The target is a carboxypeptidase-like regulatory domain-containing protein from Odoribacteraceae.

Target sequence: MIKILFICTFIASFTWGNKTDTLTPDSPKSIHGIVTDSVTGKPIPEVIIMVKGTEIGTVTNAEGHYKMVTLKNSALVFSKEGMKTQEIPVGEESEINIQMKKETKDTKPPKKIK

Starting minibinder sequence: MKEELKDKVLKLLEKIKDVIDDDDFKEAERLKRKLEREPNAEVFMEAQKFLQRIMVKIAKRKDKDEEIKKILSELQEVANQLIDFLEENS

The predicted pose of the binder on its target:
Amino acid sequence: MIKILFICTFIASFTWGNKTDTLTPDSPKSIHGIVTDSVTGKPIPEVIIMVKGTEIGTVTNAEGHYKMVTLKNSALVFSKEGMKTQEIPVGEESEINIQMKKETKDTKPPKKIK
Amino acid sequence: MKEELKDKVLKLLEKIKDVIDDDDFKEAERLKRKLEREPNAEVFMEAQKFLQRIMVKIAKRKDKDEEIKKILSELQEVANQLIDFLEENS
């Protein structure tokens, strides 16, 4: 049986047990790391790192470093034009280093063919 | 250090007003007033969260010239300093 009593008849504050209605501030966590090219090992600037499902994120600097606040149990999406997008789950670690791979298709034409 | 960081945030909030939308402009004004009145950890945290959202919006723009890229770099620098400050003082 559940805590139906919590639903309270006070509908105006209907919050459906969603204490995570914000989906954010319950467990803030600072993350940092470096993004490098998987082939050359060089740092990659201007990589966008977003918390999946949100508008919050950061960008790598000229040295490929980033630092951001995110949530535990979230996922980070690393993206840059020309590179394969990666999704990395946030665990207990505060340092997440990744290597990005260039998109392998180069002449991906429209579908088709004649 | 706290005063120096406050001044950097205030300058950045003013600088970005020309490149953000009306709703974000109003939020930047609200944060600026809070920082001027009471630059406490809660307000710095609000500013940090706001900058993280603005960075993504700007980074996603397709029309980034060198001026916009410079603003993005400044956002990144100040946001990192805010995170470092909050970690050291929490």
């Amino acid at each position: 049986m559940i805590k139906i009593l919590f639903i309270c008849t006070f509908i105006a504050s209907f919050t459906w047990g969603n204490k995570t209605d914000t989906l954010t501030p319950d467990s803030p966590k600072s993350i940092h790391g470096i993004v490098t090219d998987s082939v050359t090992g060089k740092p990659i600037p201007e990589v966008i790192i977003m918390v999946k499902g949100t508008e919050i994120g950061t960008v790598t600097n000229a040295e490929g470093h980033y630092k951001m606040v995110t949530l535990k149990n979230s996922a980070l999406v690393f993206s840059k034009e020309g590179m394969k997008t990666q999704e990395i789950p946030v665990g207990e670690e505060s340092e997440i280093n990744i290597q990005m791979k260039k998109e392998t298709k180069d002449t991906k034409p429209p579908k088709k063919i004649k | 250090m706290k005063e120096e960081l406050k001044d950097k945030v205030l300058k950045l909030l003013e600088k970005i007003k020309d490149v953000i939308d009306d709703d974000d402009f109003k939020e930047a004004e609200r944060l600026k007033r809070k920082l001027e009145r009471e630059p406490n950890a809660e307000v710095f945290m609000e500013a940090q969260k706001f900058l993280q959202r603005i960075m993504v919006k700007i980074a996603k723009r397709k029309d980034k010239d060198e001026e916009i890229k410079k603003i993005l770099s400044e956002l990144q620098e100040v946001a990192n300093q805010l995170i470092d400050f909050l970690e050291e003082n929490s």

Every structure and outcome here is a computed prediction, not a laboratory measurement.

## Variant 1: positions 83 and 87

As a result of editing the binder's Ile83 to Met and Glu87 to His, predicted affinity decreases. Met83 keeps isoleucine's contacts with target Lys67, Met68 and Val69. His87, however, gives up both a hydrogen bond to target Ser30 and a salt bridge to Lys67, making it the likelier cause. The starting design remains the running best.

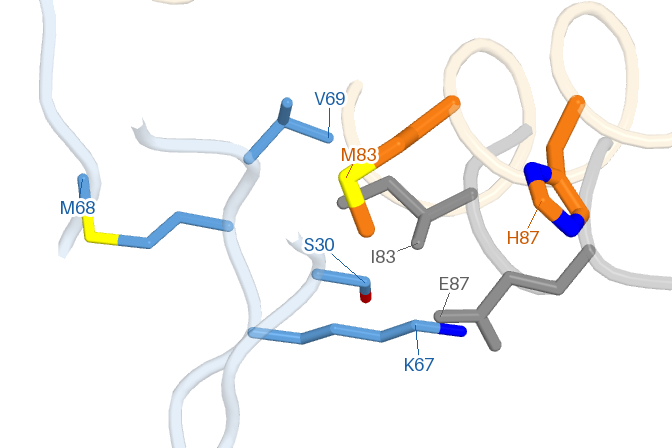
Ile83 to Met and Glu87 to His near target Ser30, Lys67, Met68 and Val69, with old side chains gray, new ones orange and target residues blue. Dashes in these pictures mark polar contacts in a single prediction; some don't hold up in repeat predictions, and the text doesn't count them.

## Variant 2: positions 56 and 83

Versus the running best, the variant with Val56 to Trp and Ile83 to Arg is predicted to bind far more weakly. It cannot be placed reliably on the target, so its contacts are unknown. Val56 normally rests on target Met50 and Gly57, and Ile83 on a largely nonpolar patch, so either added bulk or buried charge could be responsible.

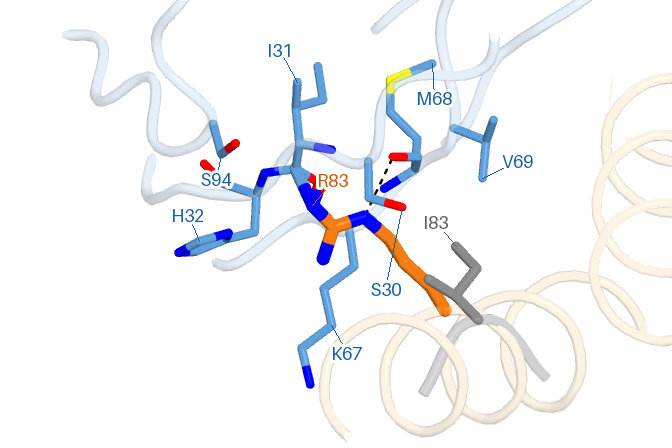
Ile83 to Arg near target Ser30, Lys67, Met68 and Val69.

## Variant 3: positions 59 and 80

Under Ala59 to Met and Asn80 to Leu, modelled binding is worse. Met59 reaches beyond target Ile48 to Glu46 and Val59, while Leu80 settles against target Lys67, which asparagine only grazes. Despite the extra contact, position 59 may have too little room for methionine.

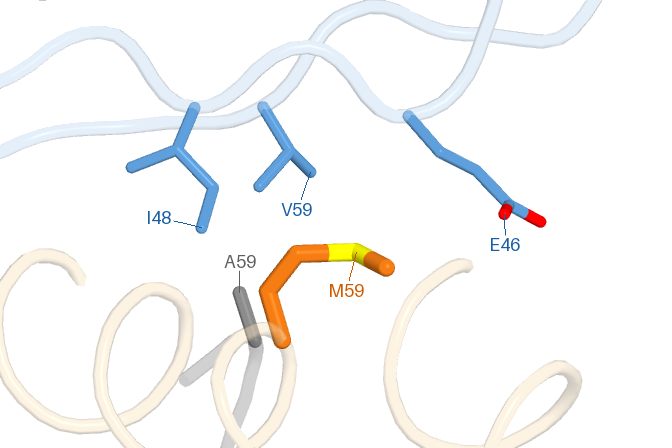
Ala59 to Met beside target Glu46, Ile48 and Val59.

## Variant 4: positions 57 and 80

With Lys57 to His and Asn80 to Asp, predicted affinity holds. The binder shifts, bringing His57 and Val56 against target Glu55, while Asp80 still only brushes target Lys67. Binder Glu87 loses its salt bridge to that lysine, so gains and losses may cancel.

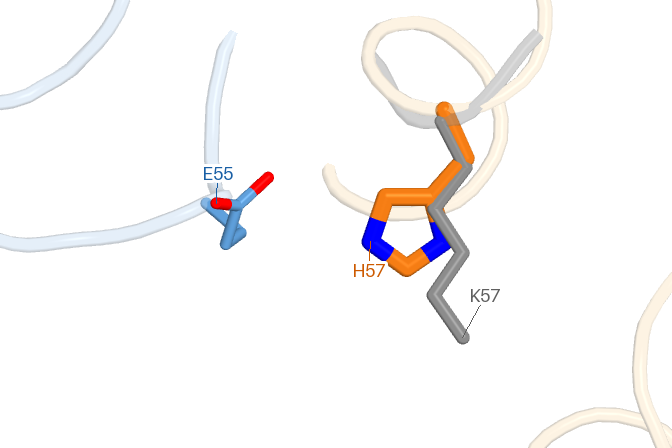
Lys57 to His beside target Glu55.

## Variant 5: positions 53 and 87

The variant with Arg53 to Gln and Glu87 to Asp is expected to bind about as well as the running best. Gln53 picks up target Ile56. The shorter Asp87 loses the bridge to target Lys67 but keeps the hydrogen bond to Ser30, hinting that this bond is the more valuable of the two.

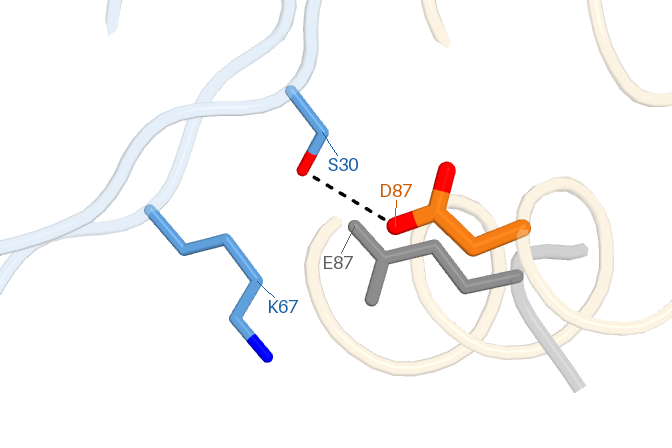
Glu87 to Asp near target Ser30 and Lys67.

## Variant 6: positions 18 and 52

Under Asp18 to Arg and Gln52 to Leu, computed binding is worse. Position 18 lies in a loop with no lasting target contact. Gln52, on helix 3, nestles among target Ile56, Gly57, Met68 and Val69 and hydrogen-bonds to the Val69 backbone. Leucine cannot make that bond and only skims Gly57 as the binder shifts, which probably explains the drop.

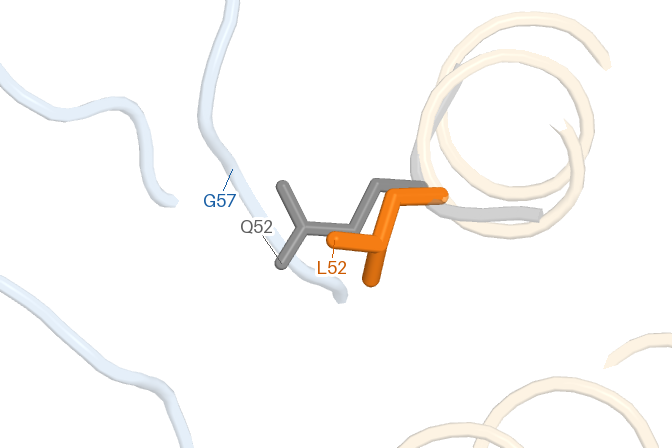
Gln52 to Leu near target Gly57, with the old binder laid onto the new pose.

## Variant 7: positions 69 and 76

After Lys69 to Tyr and Gln76 to Met, both on helix 4, predicted affinity holds. Met76 still touches target Val59 and Asn61 but loses glutamine's hydrogen bonds to the backbone of Val59 and Thr60. Tyr69 makes fuller contact with target Glu46, perhaps compensating.

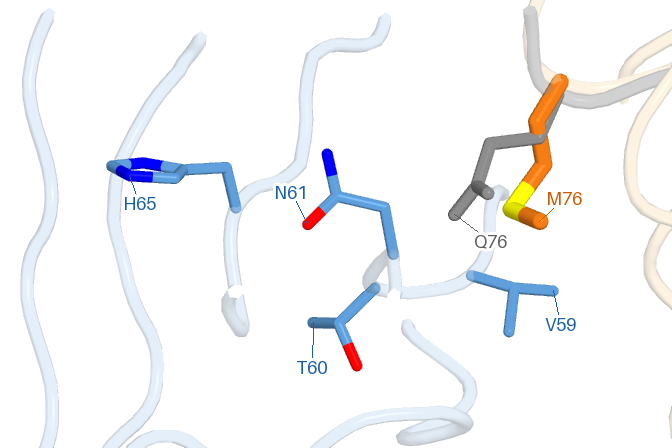
Gln76 to Met beside target Val59, Thr60 and Asn61.

## Variant 8: positions 59, 72 and 84

Versus the running best, the variant with Ala59 to Leu, Leu72 to Val and Asp84 to Tyr is predicted to be much weaker. Leu59 adds bulk against target Ile48 and Val59, while the shorter Val72 nearly loses hold of Val59. Tyr84 trades a salt bridge with target Lys67 for simple packing, and binder Gln76 loses its bond to target Thr60. Any of these could contribute.

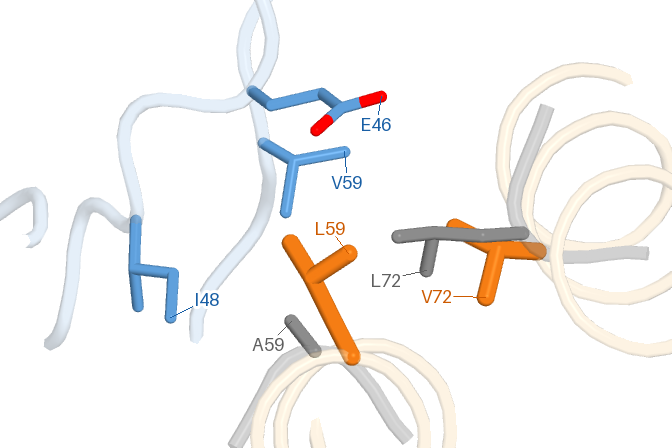
Ala59 to Leu and Leu72 to Val near target Glu46, Ile48 and Val59.

## Variant 9: positions 57, 72 and 84

Under Lys57 to Arg, Leu72 to Ile and Asp84 to Tyr, modelled binding is essentially unaffected. Arg57 gains a salt bridge to target Glu55 as Tyr84 loses the one to Lys67, and Ile72 stays against target Val59. Since Tyr84 is tolerated here, the previous variant's fall more likely stems from position 59 or 72.

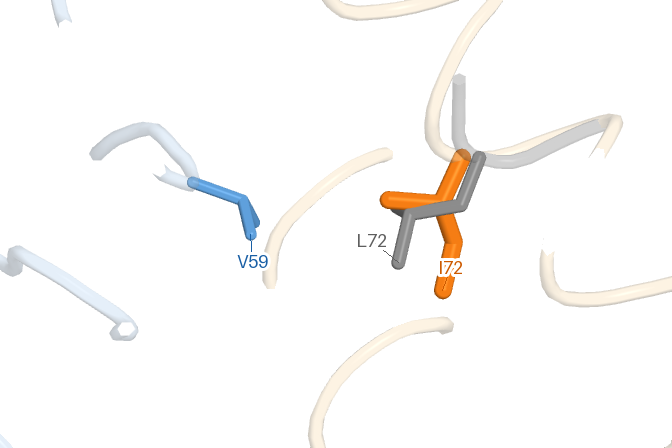
Leu72 to Ile beside target Val59.

## Variant 10: positions 4, 59 and 69

As a result of Glu4 to Met, Ala59 to Gly and Lys69 to Arg, predicted affinity increases. Position 4 stays clear of the target, and Gly59 only grazes target Ile48 and Val59. The binder shifts, and its Arg69 and Lys64 both form salt bridges to target Glu46. Removing alanine's methyl group may help those charges meet, though no edit is tested alone. All three carry forward into the new running best.

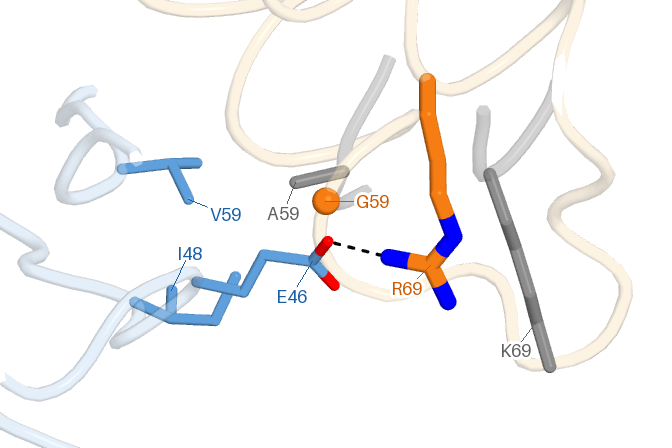
Ala59 to Gly and Lys69 to Arg near target Glu46, Ile48 and Val59.

## Variant 11: positions 56 and 87

The variant with Val56 to Met and Glu87 to Tyr is expected to bind far more weakly than the running best. Met56 adds contacts with target Ile48 and Thr58 but may wedge helix 3 away: binder Gln52 loses target Ile56 and a backbone hydrogen bond to Gly57, and binder Met55 leaves Thr58. Tyr87 also abandons polar contacts with target Ser30 and Lys67 to lie on Val69.

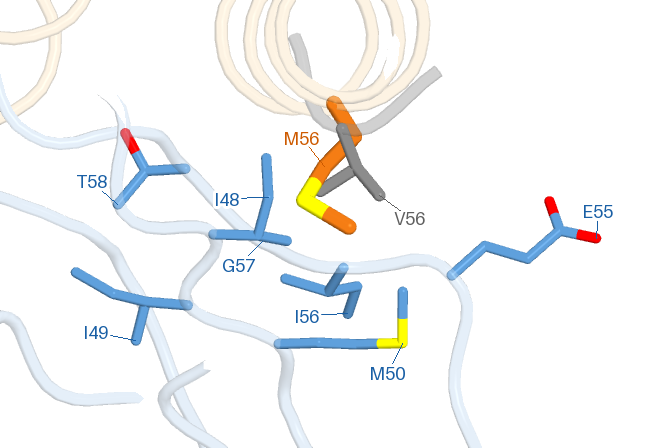
Val56 to Met near target Ile48, Met50, Gly57 and Thr58.

## Variant 12: positions 52, 87 and 90

Under Gln52 to Val, Glu87 to Asp and Ser90 to Gln, computed binding is worse. Val52 touches only target Gly57, Asp87 retains only its bond to target Ser30, and Gln90 lets go of target Thr9. With Asp87 tolerated earlier and Leu52 also accompanying a drop, losing Gln52 is the leading suspect.

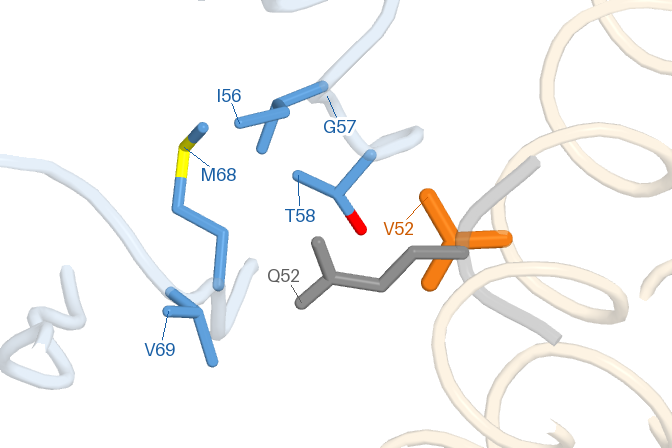
Gln52 to Val near target Ile56, Gly57, Met68 and Val69.

## Variant 13: positions 56, 83 and 84

With Val56 to Tyr, Ile83 to Trp and Asp84 to Ala, predicted affinity decreases sharply. Tyr56 spreads onto target Ile48 and Glu55, Trp83 exchanges target Met68 for Ser30, and Ala84 forfeits the bridge to Lys67. The binder moves, its Lys60 leaving target Ile48 and its Gln76 losing the Thr60 bond. The two large rings may prevent a close fit.

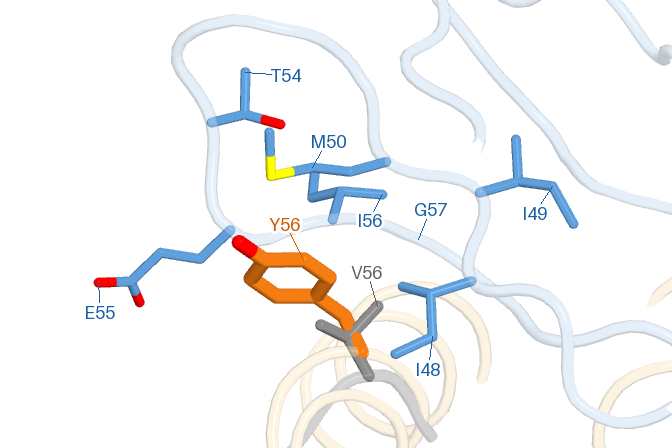
Val56 to Tyr near target Ile48, Met50, Glu55 and Gly57.

## Variant 14: positions 48 and 55

Versus the running best, the variant with Gln48 to Leu and Met55 to Leu is predicted to be the stronger binder. Each position keeps its target partner, Val69 for 48 and Thr58 for 55, while a shift brings binder Met45 onto target Pro28. Leucine favors helices and may suit the nonpolar Val69 better than glutamine does, but the edits' effects cannot be separated. Both carry forward.

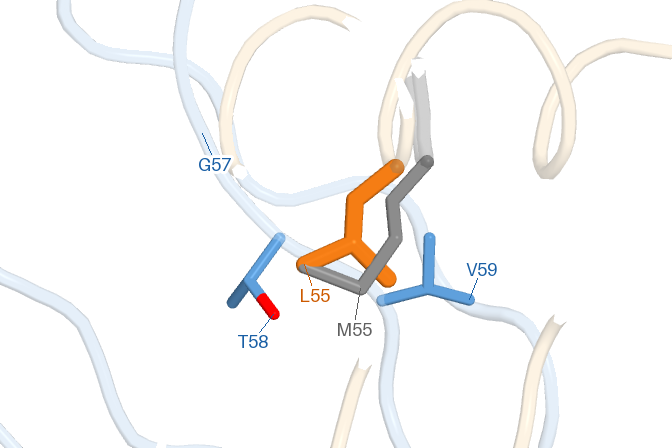
Met55 to Leu beside target Gly57, Thr58 and Val59.

## Variant 15: positions 45, 69 and 86

Under Met45 to Phe, Arg69 to Tyr and Leu86 to Arg, modelled binding is about the same. Phe45 keeps target Pro28 and adds Val69, and Arg86 also reaches Pro28. Tyr69 replaces the salt bridge to target Glu46 with a hydrogen bond, and binder Gln76 loses its bond to target Thr60. The added packing may offset these polar losses. The running best stands.

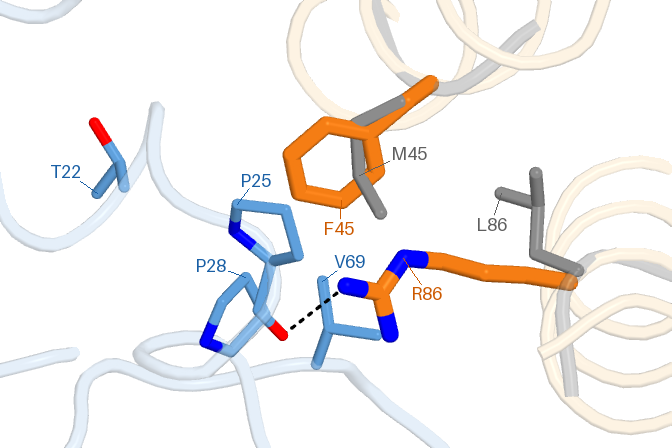
Met45 to Phe and Leu86 to Arg near target Pro28 and Val69, with the old binder laid onto the new pose.

## Variant 16: positions 56, 87 and 90

As a result of Val56 to Tyr, Glu87 to Tyr and Ser90 to Val, predicted affinity decreases. Tyr56 again reaches target Ile48 as binder Lys60 loses it. Tyr87 lies against target Pro28, Ser30 and Val69 without the Ser30 hydrogen bond, and position 90 has no lasting contact before or after. Crowding at 56 and the missing bond are both plausible causes.

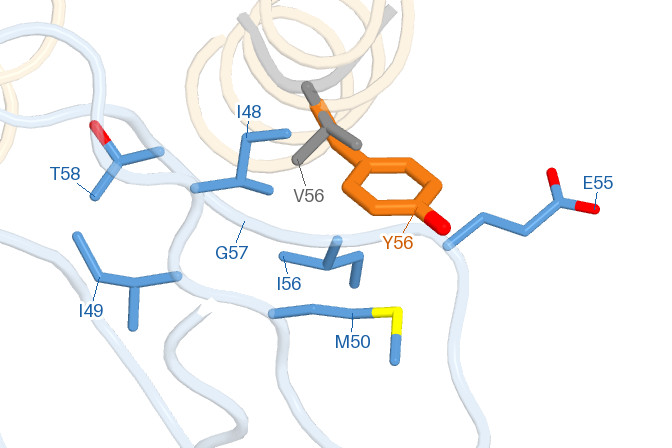
Val56 to Tyr among target Ile48, Met50, Glu55, Ile56 and Gly57.

## Variant 17: positions 41 and 49

The variant with Ala41 to Leu and Lys49 to Ile is expected to bind more strongly than the running best. Ile49 sits against target Ile56, which lysine only brushes, a natural pairing of nonpolar side chains. Position 41 stays off the interface, although leucine could help indirectly by steadying helix 3. Both edits are kept.

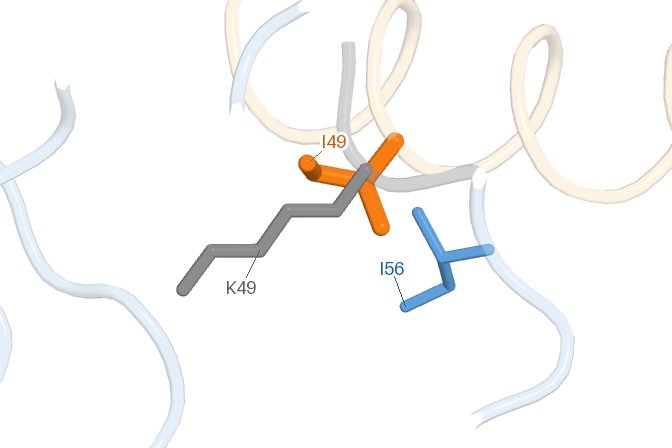
Lys49 to Ile beside target Ile56.

## What this target wants

Variant 17 is the overall best, with predicted binding far better than the start. It carries Glu4 to Met, Ala41 to Leu, Gln48 to Leu, Lys49 to Ile, Met55 to Leu, Ala59 to Gly and Lys69 to Arg.

Final sequence: MKEMLKDKVLKLLEKIKDVIDDDDFKEAERLKRKLEREPNLEVFMEALIFLQRILVKIGKRKDKDEEIRKILSELQEVANQLIDFLEENS

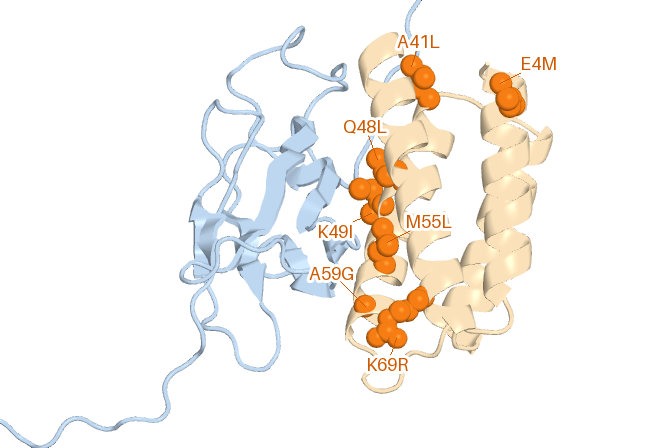
The final complex, with the target pale blue, the binder pale orange and side chains that differ from the start as orange spheres.

The predictions favor medium-sized nonpolar side chains along binder helices 3 and 4. Leu48 meets target Val69, Ile49 meets Ile56, Leu55 meets Thr58, and Val56 meets Met50 and Gly57. Leucine or isoleucine at 72 covers target Val59, and Ile83 spans target Lys67 to Val69.

They also favor well-placed polar groups: Gln52 bonding to the target's Val69 backbone, Lys64 and Arg69 pairing with target Glu46, and an acidic residue at 87 bonding to target Ser30. Binder Gln76's hydrogen bonds and either salt bridge to target Lys67 appear more negotiable.

Since the edits come in groups, the warnings are inferences. The predictions argue against enlarging Val56, going beyond glycine or alanine at 59, shortening Leu72, making position 52 nonpolar, putting arginine or tryptophan at 83, or placing a ring at 87. On this surface, a bigger side chain often touches more of the target while the design's predicted binding gets worse.